Side-chain swaps in a minibinder against a bacterial short chain dehydrogenase

The target is a bacterial short chain dehydrogenase, shown here as what may be a single domain of the enzyme. Its site comprises a helical face and an adjacent, largely hydrophobic strand near the end of the chain. Every complex described here is a computer model, and every binding outcome is a prediction drawn from such models rather than a measurement.

Target sequence: MKLKDKVMFITGGSRGIGLAIGKRAAKDGAKVVLAAKTAEPHPKLPGTIYTAAKEIEEEGGVALPCVLDVRDEQNVKEVVNEAVSHFGGIDICVNNASAISLTSTVDTDMKRYDLMHQINGRGTYLVSKYCIPHLKNSDNAHILNLAPP

Starting binder, 66 residues: SEVESADMTPEEVKESEYSTATDDPENGVRWYVYLAADDDGIVLEAFALDADGNVVASAGATVIRL

The two are predicted to dock like this:
């Protein structure tokens, strides 16, 4: 297994693309931290960090669900520390949490633009900032910043 | 296999950055996630297909090795 015993920290991992990244990595032997805002069931949206972790575990993988809002610096610090305490380190940091994909920029108000920047820009920076000290202890550390074209 | 799929419902599409494109079908979107690791590093790519198999969205990872 190509990622055997590597620890992958994934933002936005409760469903969709983030969960698919986590499942694929877990099938390659990674231990996966699923960090996302979605801790409670929503009547219209499938998946929480807890159901996502269970899906990985049912496929034979290892997962840790963590509640995380990437806009909240203290929350990022605490969740990174929890992940390191639980798995012993971080080898791969995947920045996947995102707010809005712009298909027409002329119609985007500044409130939506600011939210996008807070998650996609500032949030990516914060997660990377707190993961980097632990990534530096890995023998082959990566940051993967997922973005639309 | 280096590919994982994820079916996103129309409601998930509305709430997701990658899934808010105005060209998405009414019935949701299937995403494919390609993740490969080797001696040269890690490749992560994602793409969405409509019901007819056309690519309607894609994403890739910027990779920073430490």
């Amino acid at each position: 297994m190509k990622l055997k015993d590597k620890v992958m920290f994934i933002t936005g991992g409760s469903r969709g693309i983030g969960l698919a990244i986590g499942k694929r990595a877990a099938k390659d032997g990674a231990k996966v931290v699923l960090a996302a805002k979605t801790a409670e069931p929503h009547p219209k949206l499938p998946g929480t960090i807890y159901t996502a972790a269970k899906e990985i575990e049912e496929e034979g993988g290892v997962a840790l669900p963590c509640v995380l809002d990437v806009r909240d610096e203290q929350n990022v610090k605490e969740v990174v520390n929890e992940a390191v305490s639980h798995f012993g380190g971080i080898d791969i940091c995947v920045n996947n949490a995102s707010a809005i994909s712009l298909t027409s920029t002329v119609d985007t108000d500044m409130k939506r633009y600011d939210l996008m920047h807070q998650i996609n820009g500032r949030g990516t920076y914060l997660v990377s900032k707190y993961c980097i000290p632990h990534l530096k202890n890995s023998d082959n550390a990566h940051i993967l910043n997922l973005a639309p074209p | 296999s280096e590919v994982e799929s994820a079916d996103m419902t129309p409601e998930e599409v509305k709430e997701s950055e990658y899934s808010t494109a105005t060209d998405d079908p009414e019935n949701g979107v299937r995403w494919y996630v390609y993740l490969a690791a080797d001696d040269d590093g890690i490749v992560l790519e994602a793409f969405a297909l409509d019901a007819d198999g056309n690519v309607v969205a894609s994403a890739g990872a910027t990779v920073i090795r430490l």

The target's helical face includes I17, A20, I21, K23, R24 and A25, and its strand runs from H142 to A147. The starting binder lays its fourth strand alongside that strand, joined by backbone hydrogen bonds, while its second and third strands supply nonpolar side chains. Each variant alters the running best, initially the starting binder, and is compared with it. Swaps are always in the binder.

Variant 1. The swaps are E17→F + L44→W. The binder's loop residue E17 lies against target S98 and I100, and L44, on the third strand, sits among target I21, L144 and L146. The variant underperforms severely in silico, and no reliable binding arrangement emerges. Tryptophan may be too bulky for the space that leucine fills, although the phenylalanine could also contribute.

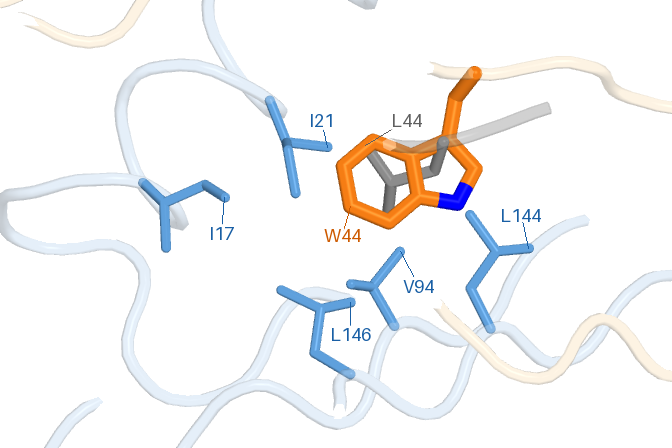
L44→W, with the old side chain in gray, the new one in orange and target I17, I21, L144 and L146 in blue. Throughout, dashed lines are the polar contacts of just the one model drawn; the text goes by what most predictions agree on, which may be fewer bonds.

Variant 2. In E11→F + Y18→F, the helical glutamate touches target K44 and L45, and the loop tyrosine touches target I17 and P148. The pair is predicted to be harmful. The binder shifts: F11 finds no lasting partner, F18 only grazes target R24 and K27, and binder E4 loses its contacts, including a salt bridge to target K27. Both swaps remove polar groups, apparently without gaining useful packing in return.

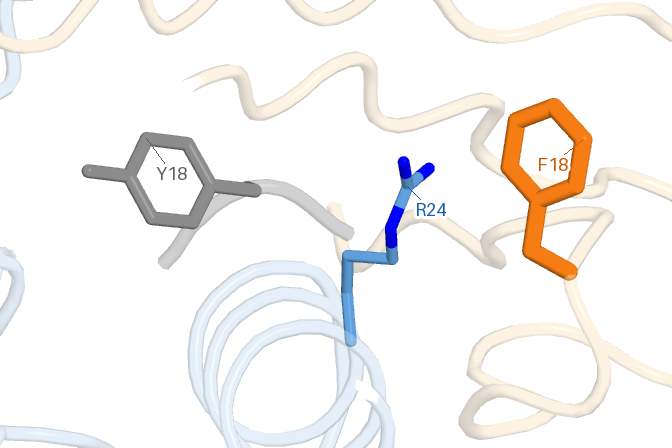
Y18→F near target R24, with the old binder laid onto the new pose.

Variant 3. T22→V + G41→E alters a first-strand threonine that has no stable target contact and a loop glycine that brushes target H142. This variant outperforms the starting binder in silico and becomes the running best. The binder repositions, bringing V22 against target G16, L19 and A20, while E41 has no steady partner. Binder E4 loses its contacts, but E17 gains a backbone hydrogen bond to target R24, T20 reaches target K23, and D24 forms a salt bridge with target R15. Replacing a hydroxyl with a methyl plausibly suits this nonpolar patch, though the two swaps are not separated.

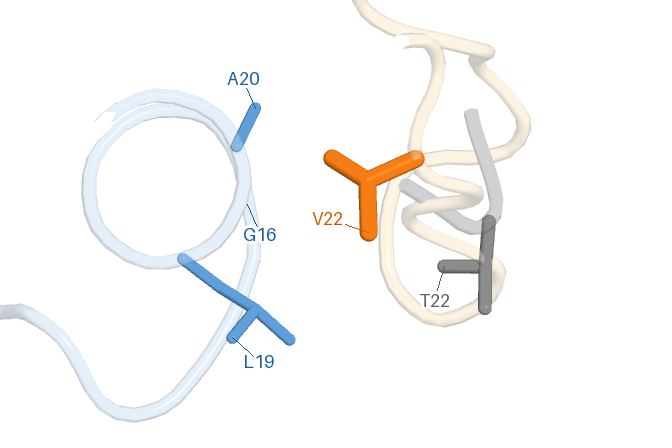
T22→V beside target G16, L19 and A20, with the old binder laid onto the new pose.

Variant 4. E17→L + I64→A changes two residues that hydrogen-bond through their backbones, to target R24 and I143 respectively. The predicted harm is large. Both bonds survive, yet binder D24 and E26 lose their salt bridges to target R15, and binder L44 loses touch with target L144. The contacts at the swapped positions do not explain the drop, though alanine favors strands less than isoleucine and may loosen the pairing edge.

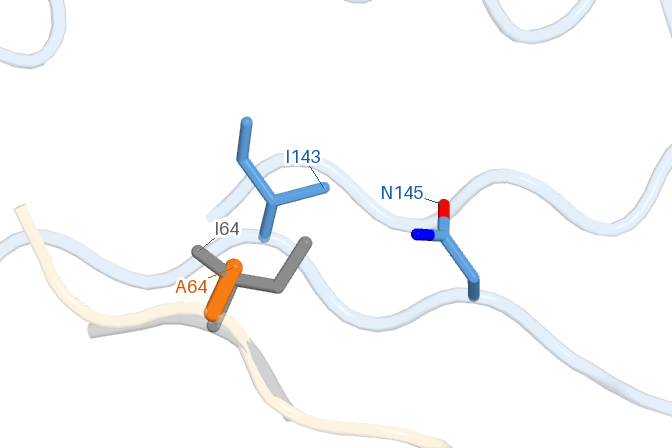
I64→A beside target I143 and N145.

Variant 5. In T20→S + I42→L, the first-strand threonine rests on target K23 and R24, and the third-strand isoleucine on target I92, H142 and L144. The swaps are predicted to be harmless but bring no gain, so neither is kept. S20 retains only R24, whereas L42 keeps all three partners and adds a backbone hydrogen bond to H142. Leucine appears to be an adequate substitute, having the same size and nonpolar character.

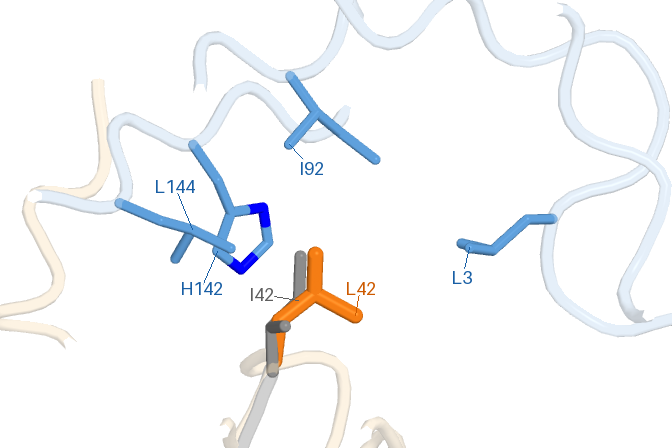
I42→L among target L3, I92, H142 and L144.

Variant 6. Next comes L35→S + I64→Q. On the binder's second strand, L35 covers target R24 and A25, while I64 pairs with the backbone of target I143. The result underperforms by a wide margin in silico and has no dependable pose. Serine probably leaves the helical face poorly covered, but the loss of a strand-favoring isoleucine may matter too.

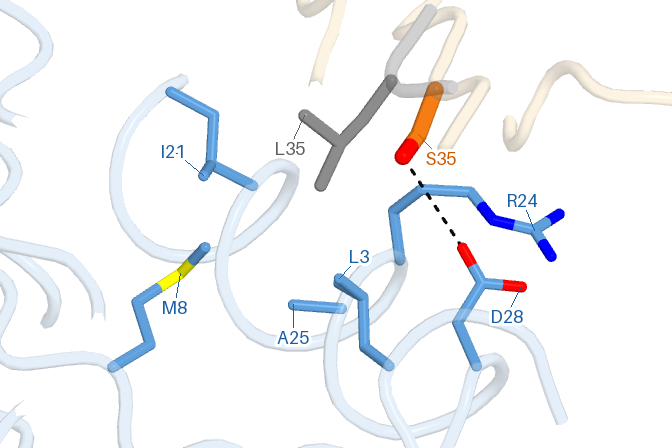
L35→S with target I21, R24, A25 and D28.

Variant 7. I42→Q + L44→Y replaces two third-strand neighbors that together touch target I21, I92, H142, L144 and L146. The combination is predicted to be very harmful, and the binder cannot be placed with confidence. Glutamine brings a polar amide to a mostly hydrophobic surface, and tyrosine, like the earlier tryptophan, may overfill position 44. Either could be responsible.

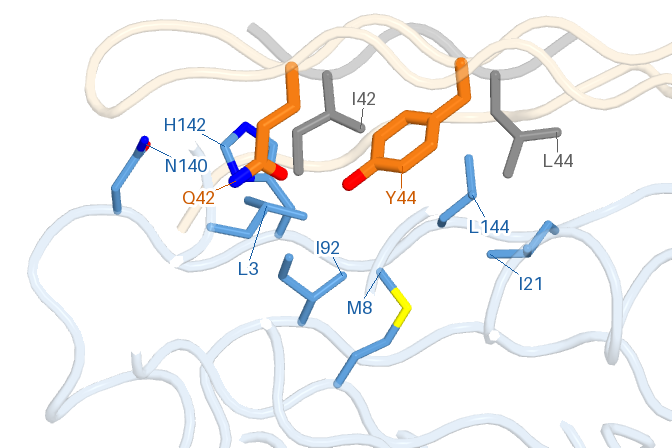
I42→Q + L44→Y with target I21, I92, H142 and L144.

Variant 8. P25→G + L35→I involves a loop proline that touches target P46 and the leucine over target R24 and A25. In silico the variant underperforms badly, leaving the pose uncertain. Isoleucine preserves hydrophobicity but branches closer to the backbone, so position 35 may depend on leucine's shape. Alternatively, glycine may make the loop too flexible.

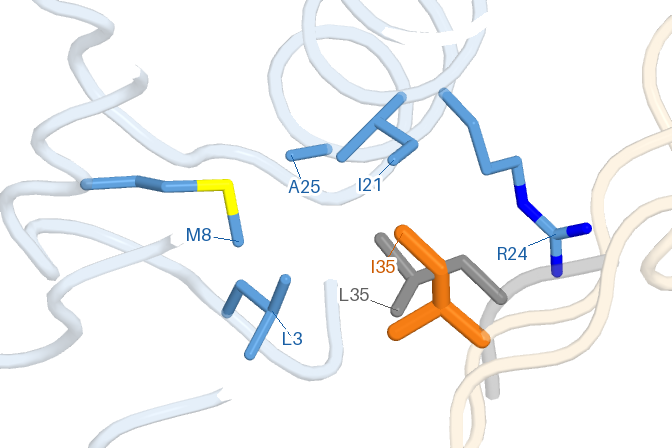
L35→I with target M8, I21, R24 and A25.

Variant 9. With T20→V + L49→F, one swap falls on the threonine that contacts target K23 and R24, the other on a third-strand leucine without a steady partner. The pair is predicted to be helpful, and both swaps enter the running best. V20 adds target A20 to those contacts, and binder A61 reaches target L146, although the salt bridges to target R15 disappear. Valine likely suits the alanine and the aliphatic stems of lysine and arginine. F49 makes no lasting target contact, but could act through the binder's fold.

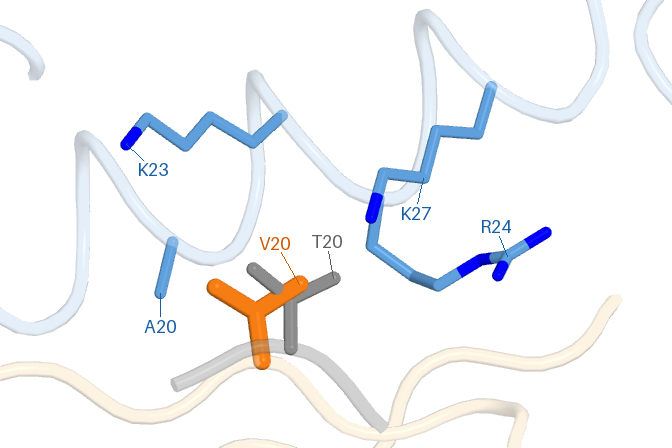
T20→V against target A20, K23, R24 and K27.

Variant 10. V22→I + G60→Y enlarges the valine now resting on target G16 and A20, and a fourth-strand glycine whose backbone bonds to target A147. The variant outperforms the running best in silico and replaces it. I22 also reaches target L19, and Y60 packs against A147 while keeping the backbone bond. Binder T62 gains a hydrogen bond to the backbone of target N145 and V63 meets target H142, though A61 leaves target L146. Added packing and a less flexible strand are both plausible causes.

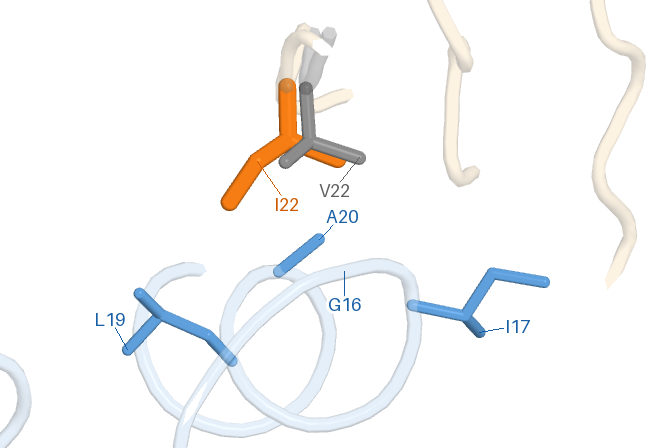
V22→I beside target G16, I17, L19 and A20.

Variant 11. Y60→W + T62→H alters the tyrosine on target A147 and the threonine that hydrogen-bonds to target N145. Performance in silico is essentially unchanged, and the running best stands. W60 reproduces the tyrosine's contacts, and H62 keeps the backbone pairing but lacks threonine's additional bond. Position 60 seems to have room for either ring, and the extra bond appears dispensable.

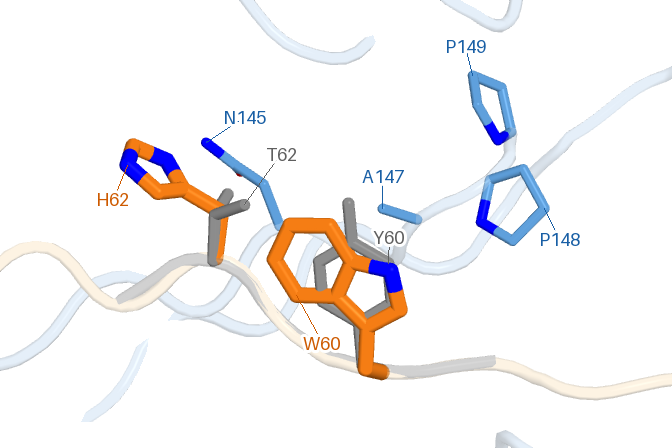
Y60→W + T62→H along target N145, A147, P148 and P149.

Variant 12. In A37→D + L66→F, the second-strand alanine touches target L3, and the terminal leucine touches target L135 and A141, pairing with the latter's backbone. These swaps are predicted to be harmless, without benefit, and are set aside. D37 now meets target K2, and F66 extends to target I132, K136 and I143 but loses the backbone bond. Broader packing may simply offset the bond and the L3 contact that are given up.

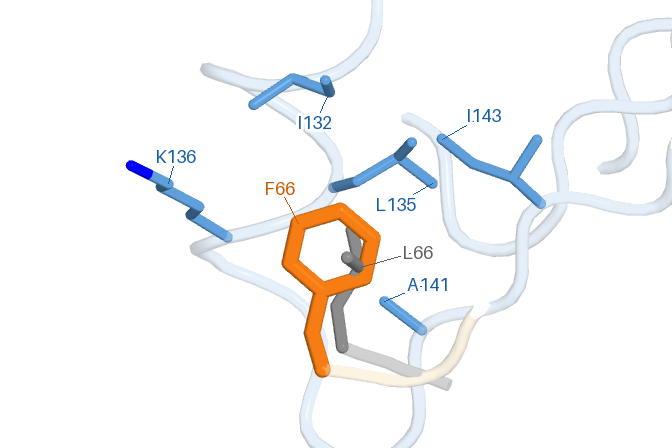
L66→F among target I132, L135, K136, A141 and I143.

Variant 13. E17→L + R65→E replaces the glutamate whose backbone bonds to target R24 and the fourth-strand arginine that hydrogen-bonds to target N140 and lies on H142. The variant underperforms in silico. L17 only skims R24, and E65 keeps H142 but loses the N140 bond. Either loss could matter, although both variants carrying E17→L fare poorly, perhaps because an acidic side chain suits the basic surroundings of target R24.

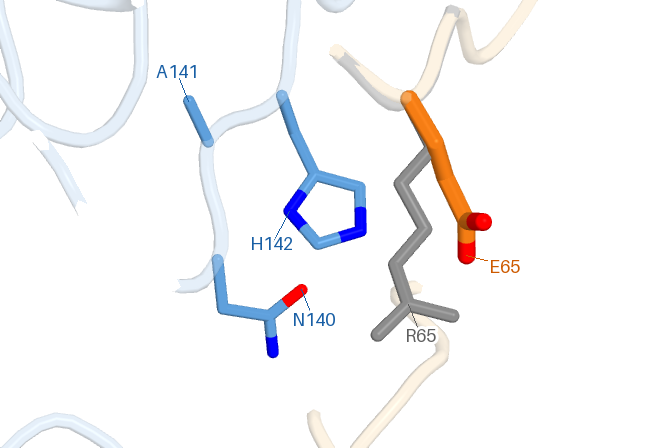
R65→E beside target N140, A141 and H142.

Variant 14. S58→M + A61→L enlarges two fourth-strand residues, a serine that grazes target P148 and an alanine that rests on target L144. The predicted effect is harmful. M58 has no steady partner, while L61 touches both L144 and L146. Elsewhere, binder E17, L35 and I42 lose their links to target R24, A25 and L144 respectively. The leucine may act as a wedge, gaining one contact at the expense of others.

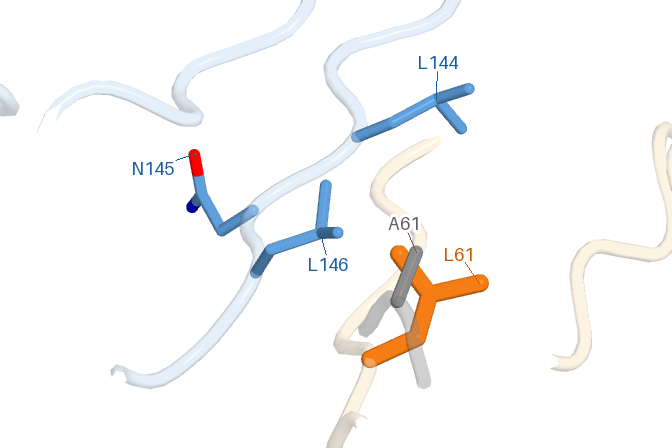
A61→L against target L144, N145 and L146.

Variant 15. I22→V + R65→K trims the isoleucine on target G16, L19 and A20 and exchanges the arginine at target N140 and H142 for another base. In silico this neither outperforms nor underperforms, and it is not carried forward. V22 gives up L19, while K65 preserves both of arginine's interactions. Since valine appears sufficient, the gain in variant 10 may owe more to G60→Y.

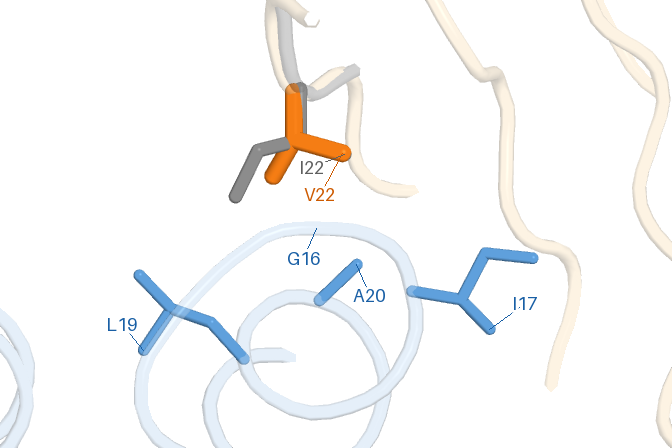
I22→V beside target G16, I17, L19 and A20.

Variant 16. E26→K + R65→E reverses two charges, at a loop residue in faint contact with target L45 and at the arginine beside target N140 and H142. The pair is predicted to be harmless, leaving the running best in place. K26 has no lasting contact, and E65 again keeps H142 without the N140 bond. Unless K26 compensates, that bond matters little, which points to E17→L as the liability in variant 13.

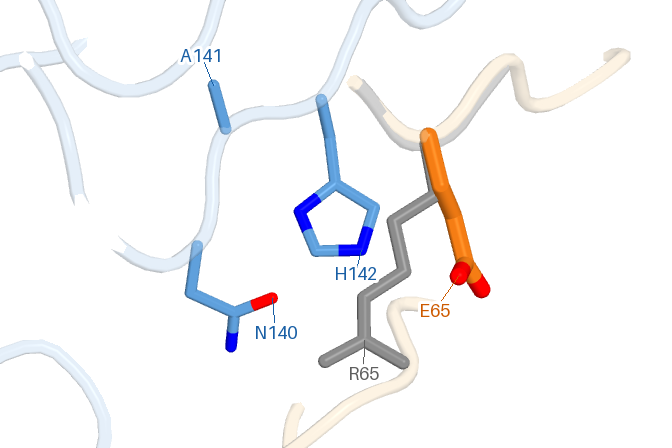
R65→E with target N140, A141 and H142.

Variant 17. In V63→F + R65→K, the fourth-strand valine sits on target H142 and L144, and the arginine contacts target N140 and H142. The variant underperforms sharply in silico. Both new residues keep the same partners, but binder E17 loses its bond to target R24, and binder L35 moves from target A25 toward I21. Because R65→K is tolerated in variant 15, phenylalanine is the likelier cause, its bulk perhaps disturbing how the sheet sits on the helix.

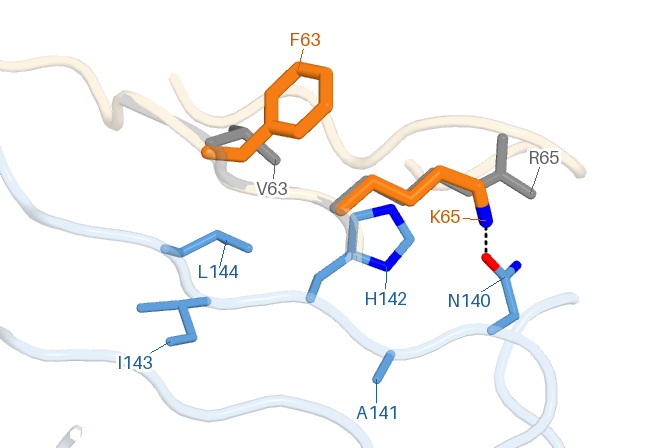
V63→F + R65→K along target N140 through L144.

The best design overall is variant 10, which carries T20→V + T22→I + G41→E + L49→F + G60→Y relative to the start. It greatly outperforms the starting binder in silico, and its interface is modeled with confidence.

Final binder: SEVESADMTPEEVKESEYSVAIDDPENGVRWYVYLAADDDEIVLEAFAFDADGNVVASAYATVIRL

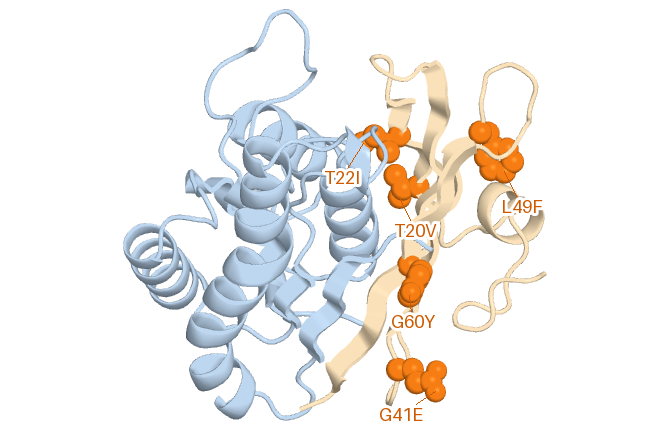
The final complex, with the target in pale blue, the binder in pale orange and the side chains that differ from the start as orange spheres.

For this target, the predictions favor a binder whose positions 60, 62, 64 and 66 pair by backbone with target A147, N145, I143 and A141, with tyrosine or tryptophan at 60 and, tentatively, isoleucine at 64. Between them, small residues such as A61 and V63 fit best over target L144. The hydrophobic center is best served by binder W31 and V33 on target I17, leucine at 35 and 44, and isoleucine or leucine at 42. On the target's helical face, the models prefer valine at binder position 20, valine or isoleucine at 22, and glutamate retained at 17, whereas position 65 accepts either charge. With the caveat that every swap is tested in a pair, they argue against aromatic rings at 44 or 63, added bulk at 61, polar side chains at 35 or 42, and hydrophobic replacements at 17.